The target was an NRPS-like enzyme from Aspergillus.

Target sequence: MEFTMVCYTMMERVLEQHAQEHPGAMAVLDGPQALTYGQLLARATCLADSLQLKDKVEAEEPVGILLNPGLGQVVAQVAVRLVGATCVPLEPNQPPKRIYELFRDVAIRRVIIEDLCTNRYEGFDLYPMEHLEPALFRHDGHLVTQKDCP

Starting minibinder: PFSKILAFLTKDGNYVYLRLVEDGDDVYLVQETQDKDGNIIEEKIKKVDDSDIRDLRVRFYQEFLDALLSPLEQ

In silico complex, binder last:
Amino acid sequence: MEFTMVCYTMMERVLEQHAQEHPGAMAVLDGPQALTYGQLLARATCLADSLQLKDKVEAEEPVGILLNPGLGQVVAQVAVRLVGATCVPLEPNQPPKRIYELFRDVAIRRVIIEDLCTNRYEGFDLYPMEHLEPALFRHDGHLVTQKDCP
Amino acid sequence: PFSKILAFLTKDGNYVYLRLVEDGDDVYLVQETQDKDGNIIEEKIKKVDDSDIRDLRVRFYQEFLDALLSPLEQ
């Protein structure tokens, strides 16, 4: 029995089950914005594939996450878990020198970063977070797309 | 300080909210389950130690993902 396959299958299986049974149901709510289970799995899988495009991510490899709080942070942390890596998130609104020091201290090679910031951090492999088109959500449990919003 | 509310919908139609609550210098991690009518049916509160405040981004999202991905919660 492969330990890594079992761990990976459990998390992916839970997300896949929710996405199959309730693809339009809210998985992550952040204010009026939401990601459905289908959106979360699709976006995280895409990012996980991107992380491994050039070369393999090693088991428990530290991956930097330099994103503002929000739905993208959830997508990024799921993606890092899917590839068997370890999340190392940092507040992006601090001096770049401080960020360099911390990431180099833990031997970061890969950093998930806001799309608009991709040219700020030399010396790392940068992976921009793709723009999310989140569903709009009302507290009563109904999802509203931007097209359906008055 | 970090301030965020994240939620998900369970298979039973309940909402699970995860948030950070500041009370003076103390920060608490609060997980609250509400039914469809907004009644609180479960609440878990944990004080965030000073050493954990620097890791708030990781801890908050890790707790949320652990709750969302738990087979027992689904």

All structures described here were predicted by computer, and the effect of each mutation was calculated at the modelled interface rather than measured.

## Step 1: Leu6 and Arg57

Mutating the binder's Leu6 to Met and Arg57 to Leu was predicted to weaken binding greatly. Leu6, on the first strand, had rested against target Asp30, while Arg57, on the helix, had touched target Pro69 and formed a salt bridge with Glu91. The variant could not be placed reliably on the target. Leucine cannot form that charge pair, a plausible cause, although the two mutations were not separated.

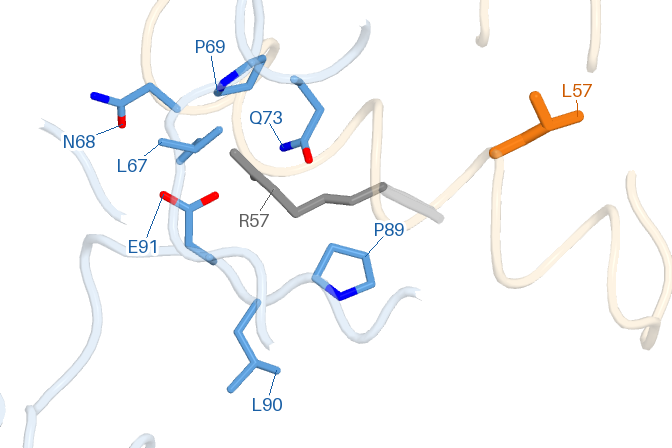
Arg57 to Leu, overlaid on the earlier pose, with the old side chain in gray, the new in orange and target residues, including Pro69 and Glu91, in blue. Each close-up shows one of several predicted models, with close polar atoms joined by dashes; the discussion ignores those that don't recur across predictions.

## Step 2: Lys11

Lys11 to Tyr, in a binder loop, was computed to be strongly unfavorable. The lysine had lain against target His18, whereas the variant had no dependable binding pose. A rigid ring may fit here less well than a flexible, charged chain, but that modest contact hardly explains so large an effect.

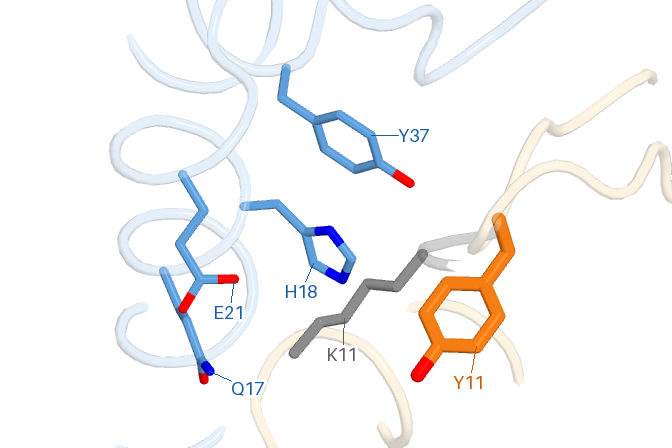
Lys11 to Tyr, superposed on the earlier pose near target His18 and Glu21.

## Step 3: Leu9

With Leu9 changed to Trp, the design was far less likely to bind, by the model. This first-strand residue had used its backbone to hydrogen-bond with target Tyr37 and the backbone of Met26. The variant's position was uncertain; perhaps the bulky indole kept the two main chains from approaching closely.

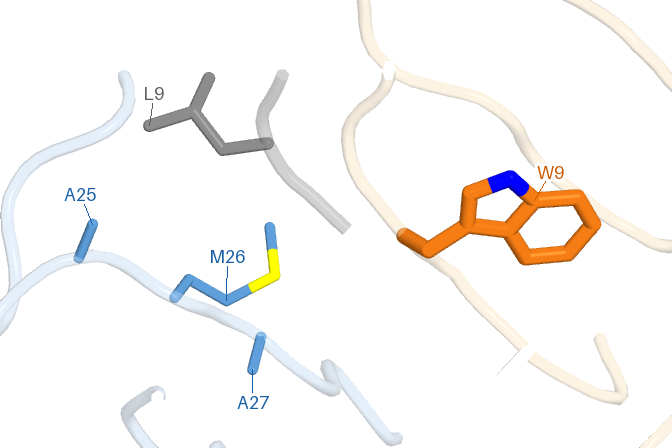
Leu9 to Trp, overlaid on the earlier pose beside target Ala25, Met26 and Ala27.

## Step 4: Lys4, Arg57 and Asp66

Lys4 to Gln, Arg57 to Met and Asp66 to Glu together sharply reduced predicted binding. The original binder residues had formed salt bridges with target Asp30, Glu91 and Arg81, respectively. Two of those charges were removed and the third was set on a longer side chain, and no convincing complex emerged. Loss of Arg57, shared with step 1, was a suspect.

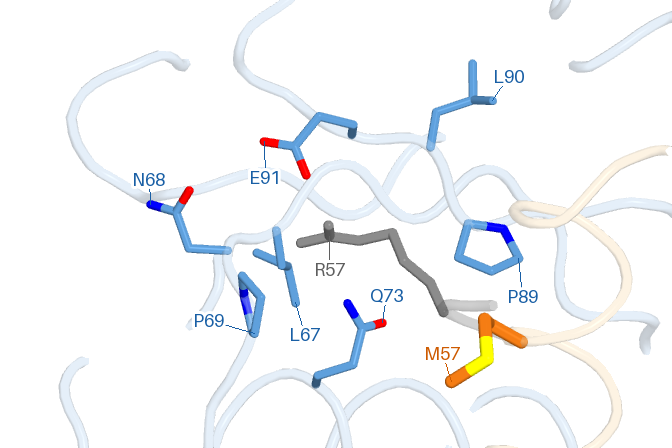
Arg57 to Met, placed on the earlier pose among target Pro69, Pro89 and Glu91.

## Step 5: Phe64 and Leu65

The helix mutations Phe64 to Gln and Leu65 to Tyr were predicted to be highly deleterious. Binder Phe64 had contacted target Val28, and binder Leu65 had nestled against target Gln77, Val78 and Arg81. Both replacements brought polar groups to a partly hydrophobic surface, and tyrosine added bulk. Either might explain why the model found no settled pose.

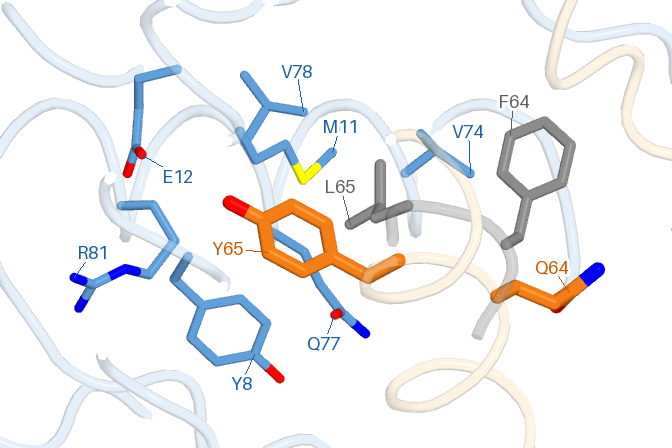
Leu65 to Tyr and Phe64 to Gln, with target Val74, Gln77, Val78 and Arg81.

## Step 6: Leu9 and Phe64

Combining Leu9 to Gln with Phe64 to Leu was computed to be very unfavorable. The mutations affected both the strand residue bonded to target Met26 and Tyr37 and the ring lying on target Val28. With no trustworthy pose, their roles could not be distinguished. The starting design remained the incumbent, the best design so far.

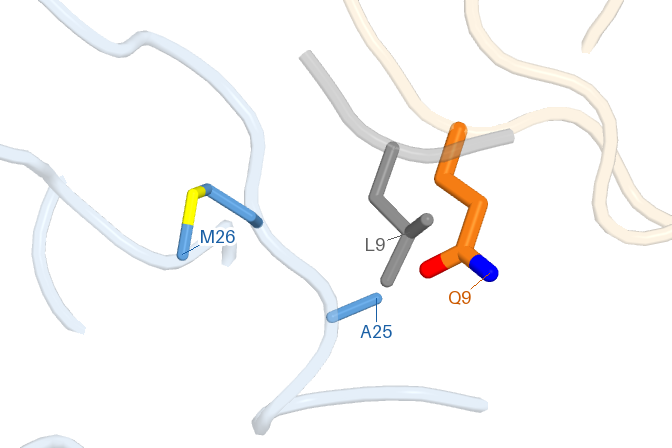
Leu9 to Gln beside target Ala25 and Met26.

## Step 7: Lys4

Lys4 to Gln, now made alone, was predicted to strengthen binding, and the variant became the incumbent. In this binder loop, glutamine replaced the salt bridge to target Asp30 with a hydrogen bond, kept the contact with target Pro69 and added a hydrogen bond to the backbone of Gly70. Binder Arg57 lost its own contact with Pro69.

An amide can both donate and accept hydrogen bonds, which may suit a site offering a carboxylate beside exposed backbone. The loss in step 4 therefore probably involved the other mutations.

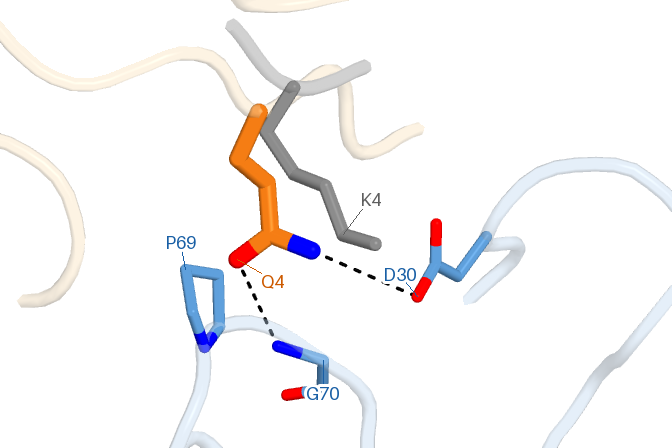
Lys4 to Gln with target Asp30, Pro69 and Gly70.

## Step 8: Phe8, Leu65 and Asp66

Phe8 to Glu, Leu65 to Met and Asp66 to Glu left the design much less likely to bind, by the model. In the incumbent, Phe8 had only grazed target Met26 and Ala27, Leu65 had met target Val78 and Arg81, and Asp66 had paired with that arginine. The variant had no well-defined pose. A charge replacing the strand's aromatic ring may have been costly, but no mutation was isolated.

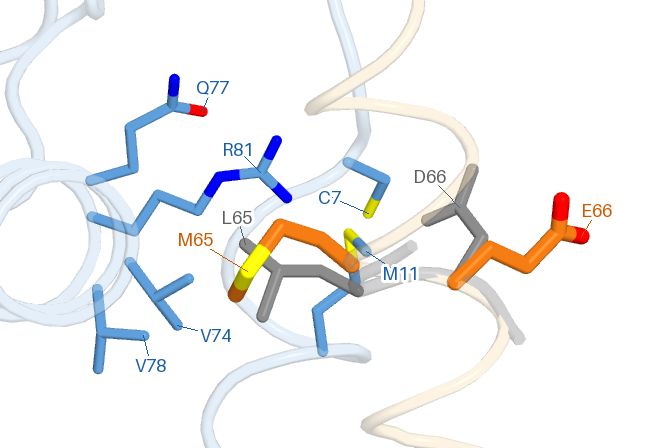
Leu65 to Met and Asp66 to Glu near target Val78 and Arg81.

## Step 9: Phe64

When Phe64 alone was mutated to Tyr, predicted binding was greatly reduced. The binder's phenyl ring had sat against target Val28, and a single added hydroxyl left the model unable to position the binder with confidence. Together with steps 5 and 6, this suggested a snug, nonpolar site matched to phenylalanine.

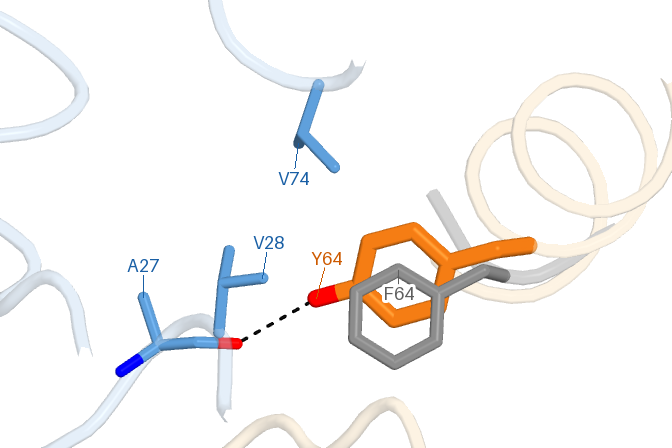
Phe64 to Tyr with target Ala27, Val28 and Val74.

## Step 10: Leu6

On the first strand, Leu6 to Lys was predicted to be severely deleterious. Where leucine had simply leaned on target Asp30, lysine formed a salt bridge with it. The binder shifted, and its Leu9 gained contacts with target His22 and Tyr37. These gains do not explain the loss; possibly the charge pair failed to repay the cost of drawing lysine out of water.

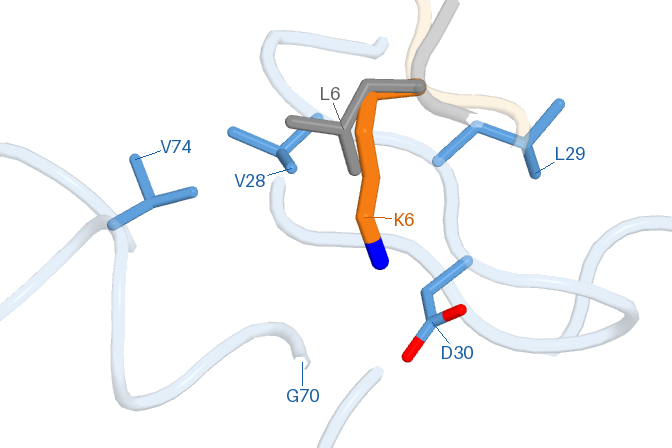
Leu6 to Lys among target Val28, Asp30 and Val74.

## Step 11: Ala7 and Arg54

Ala7 to Gly and Arg54 to Asn were together computed to be favorable, and both were carried forward. On the strand, glycine kept the backbone hydrogen bond to target Leu29 but gave up alanine's packing there. On the helix, Arg54 had made no lasting contact, whereas asparagine lay against target Leu90 and hydrogen-bonded to Gln94 and the backbone of Glu91.

As the pose shifted, binder Ile53 reached target Glu91 and binder Arg57 engaged target Leu67 and Leu90, while contacts with target Met26 and Val78 were lost. The short amide seemed well suited to this target loop, although glycine's share of the gain remained unknown.

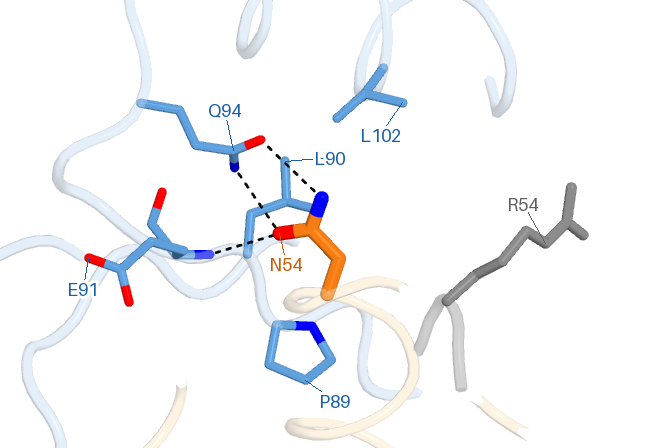
Arg54 to Asn near target Leu90, Glu91 and Gln94, with the old binder superposed on the new pose.

## Step 12: Tyr17

Tyr17 to Phe, on the binder's second strand, left predicted binding essentially unchanged. Both rings touched target Leu29, with a second contact moving from target Leu143 to His139. The hydroxyl apparently mattered little, and the incumbent kept its tyrosine.

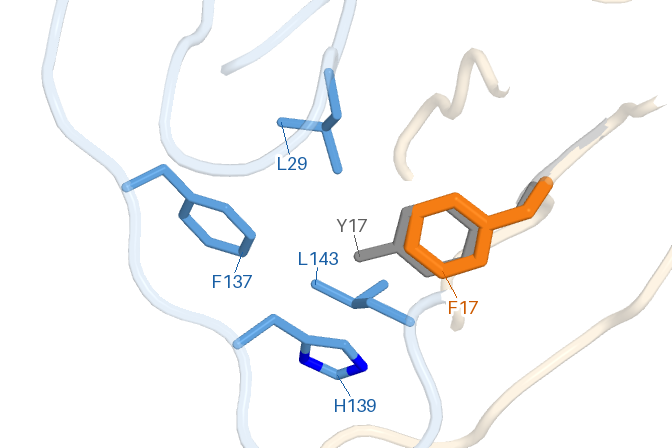
Tyr17 to Phe with target Leu29, His139 and Leu143.

## Step 13: Leu9, Gln62 and Glu73

Leu9 to Glu, Gln62 to Glu and Glu73 to Leu improved predicted binding and gave a new incumbent. Binder Leu9 had by now only brushed target Met26 and Tyr37. In a shifted pose, Glu9 lay against target Ala25 and Met26, hydrogen-bonded to the Met26 backbone and used its own backbone to bond with Tyr37.

On the helix, Glu62 remained peripheral, but Leu73 reached target Met10 and Val14, where glutamate had made no steady contact. Binder Phe8 settled onto target Ala27, while binder Gln4 slipped from target Pro69 and Gly70. Closer strand pairing and added hydrophobic coverage could each have contributed.

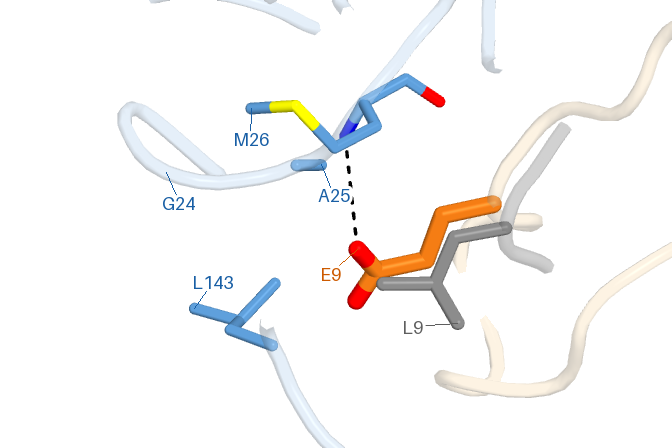
Leu9 to Glu beside target Gly24, Ala25 and Met26.

## Step 14: Asp66 and Leu69

The pair Asp66 to Glu and Leu69 to Phe was predicted to be beneficial, and both helix mutations entered the incumbent. Leucine had touched target Met11 and Leu15; phenylalanine kept these and extended to Val14 and Val78. Glu66 lost the salt bridge to target Arg81, and binder residues 64, 65 and 68 each gave up some packing.

The larger ring plausibly filled the hydrophobic patch between the target helices well enough to outweigh these losses, though it was not tested alone. Tolerance of Glu66 here also pointed further toward Arg57 as the cause in step 4.

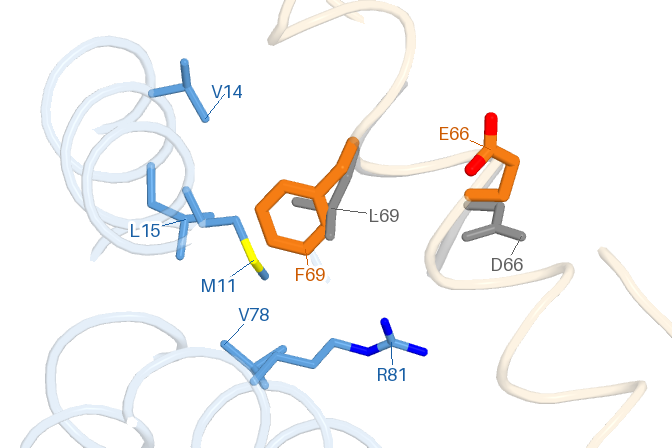
Leu69 to Phe and Asp66 to Glu with target Met11, Val14, Leu15, Val78 and Arg81.

## Step 15: Phe8

Phe8 to Asp was predicted to weaken binding drastically. The binder's ring had covered target Ala27, and with aspartate no credible pose was found. As with glutamate in step 8, a carboxylate may have been poorly accommodated against this nonpolar stretch of the target strand.

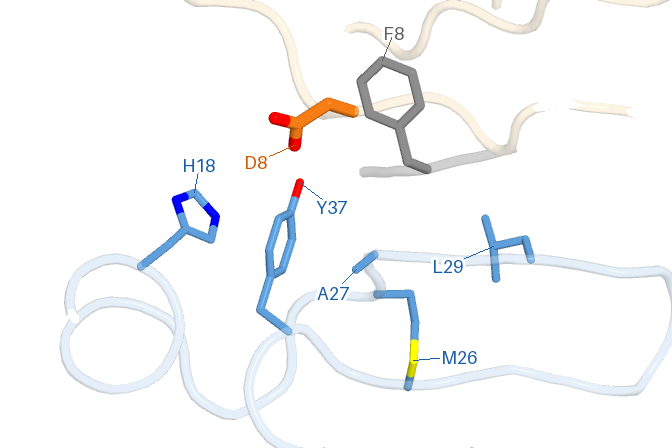
Phe8 to Asp, overlaid on the earlier pose near target Met26, Ala27 and Tyr37.

## Step 16: Phe8 again

Mutating Phe8 to Gly was computed to be unfavorable, though less so than aspartate. Glycine made only glancing contact with target Met26, Ala27 and Leu29. The binder's helix regained contacts with target Val28 and Ala27, but its Phe69 lost target Val14. Removing the ring probably cost packing and strand rigidity, with a negative charge there costing still more.

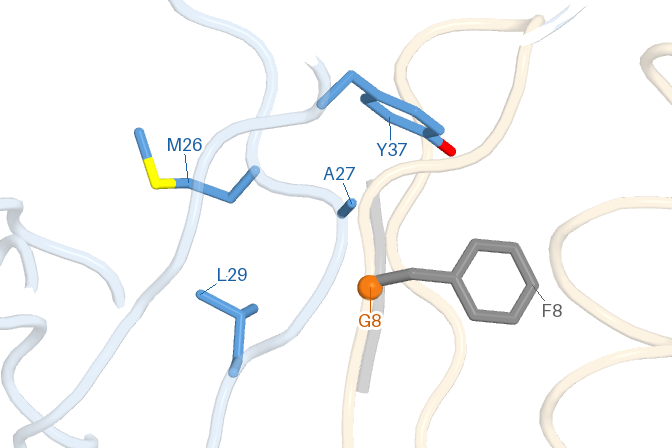
Phe8 to Gly with target Met26, Ala27 and Leu29.

## Step 17: Leu68 and Leu72

After the mutations Leu68 to Met and Leu72 to Ile, the design was less likely to bind, by the model. Methionine kept leucine's contact with target Tyr37 and added Ala27 and Leu40. Isoleucine, however, lost the hold that Leu72 had on target Val14 and His18, and binder Phe69 and Leu73 also shed contacts. A side chain branched near the backbone may have unsettled this end of the helix, although methionine could have shared the responsibility.

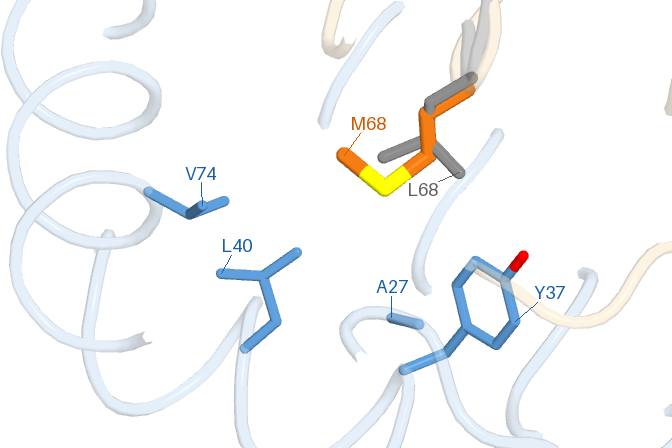
Leu68 to Met among target Ala27, Tyr37 and Leu40.

## Step 18: Leu6 again

Leu6 to Phe reduced predicted binding by a wide margin. The ring retained leucine's contacts with target Asp30 and Gly70 and added Val74, and the binder's second strand gained contacts with target Phe137 and His139. Meanwhile binder Gln4, Ile53 and Asn54 lost their packing against target Pro69, Glu91 and Leu90, respectively. Considering lysine's result too, the site seemed to favor leucine's size and shape as well as its nonpolar character.

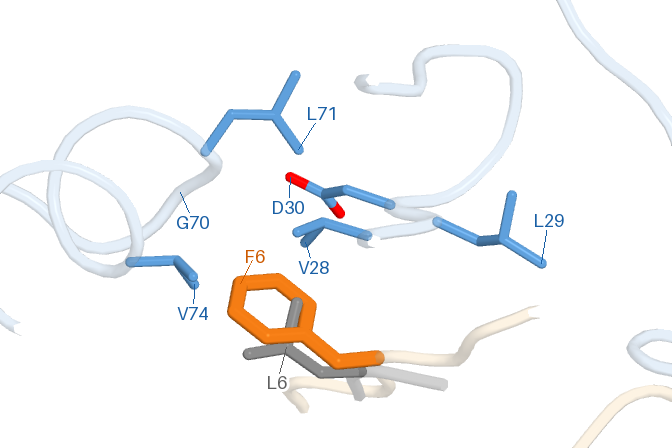
Leu6 to Phe with target Asp30, Gly70 and Val74.

## Step 19: Phe8 and Tyr61

Phe8 to Trp with Tyr61 to Ser was predicted to be strongly deleterious. Binder Tyr61 had lain along target Gln73, Val74 and Gln77 and hydrogen-bonded to the backbone of Gly70, a span serine is too short to cover. Tryptophan may also have crowded target Ala27. The variant lacked a reliable pose, so neither explanation could be singled out.

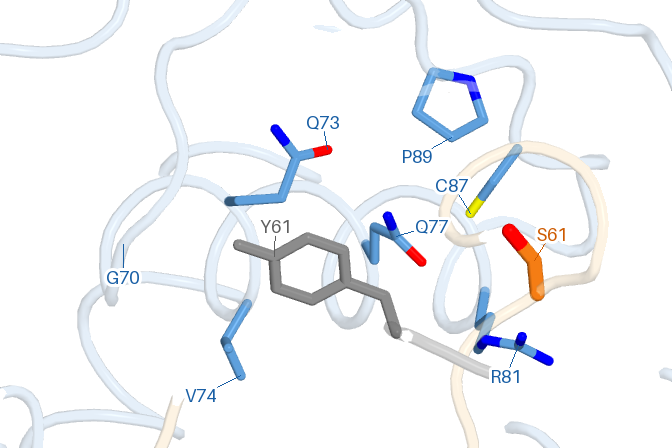
Tyr61 to Ser, superposed on the earlier pose beside target Gly70, Gln73, Val74 and Gln77.

## The final design

The best design was the incumbent from step 14, which had a confidently modelled interface and far better predicted binding than the start. It carried Lys4 to Gln, Ala7 to Gly, Leu9 to Glu, Arg54 to Asn, Gln62 to Glu, Asp66 to Glu, Leu69 to Phe and Glu73 to Leu.

Final sequence: PFSQILGFETKDGNYVYLRLVEDGDDVYLVQETQDKDGNIIEEKIKKVDDSDINDLRVRFYEEFLEALFSPLLQ

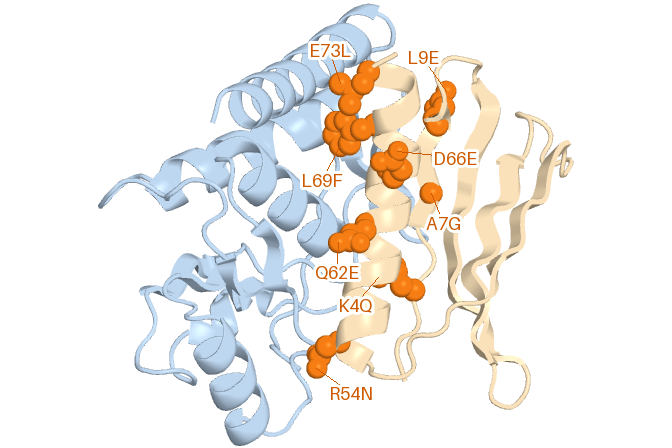
The final complex, with the target in pale blue, the binder in pale orange and side chains that differ from the start as orange spheres.

## What the target favored

The predictions favored a binder strand whose backbone paired with target Leu29 and Met26 through positions 7 and 9. That strand did best with leucine at 6 and phenylalanine at 8, preceded by an amide at 4 to bridge target Asp30 and Gly70.

The binder's helix did best when polar at one end and hydrophobic at the other. Asn54 and Arg57 supplied hydrogen bonds and a salt bridge around target Glu91, and Tyr61 and Phe64 set aromatic rings against target Val74. Leu68 met target Tyr37, while Phe69, Leu72 and Leu73 covered the target helix from Met10 to His18. Several of these preferences rested on combined mutations.

The predictions argued against lysine or phenylalanine at binder position 6, aspartate or glycine at 8, tryptophan at 9 and tyrosine at 11 or 64, and less directly against replacing Arg57, Tyr61 or Leu72. An extra salt bridge or contact was no guarantee of better predicted binding, which appeared to depend on side chains that fitted their own site while keeping both strand and helix seated.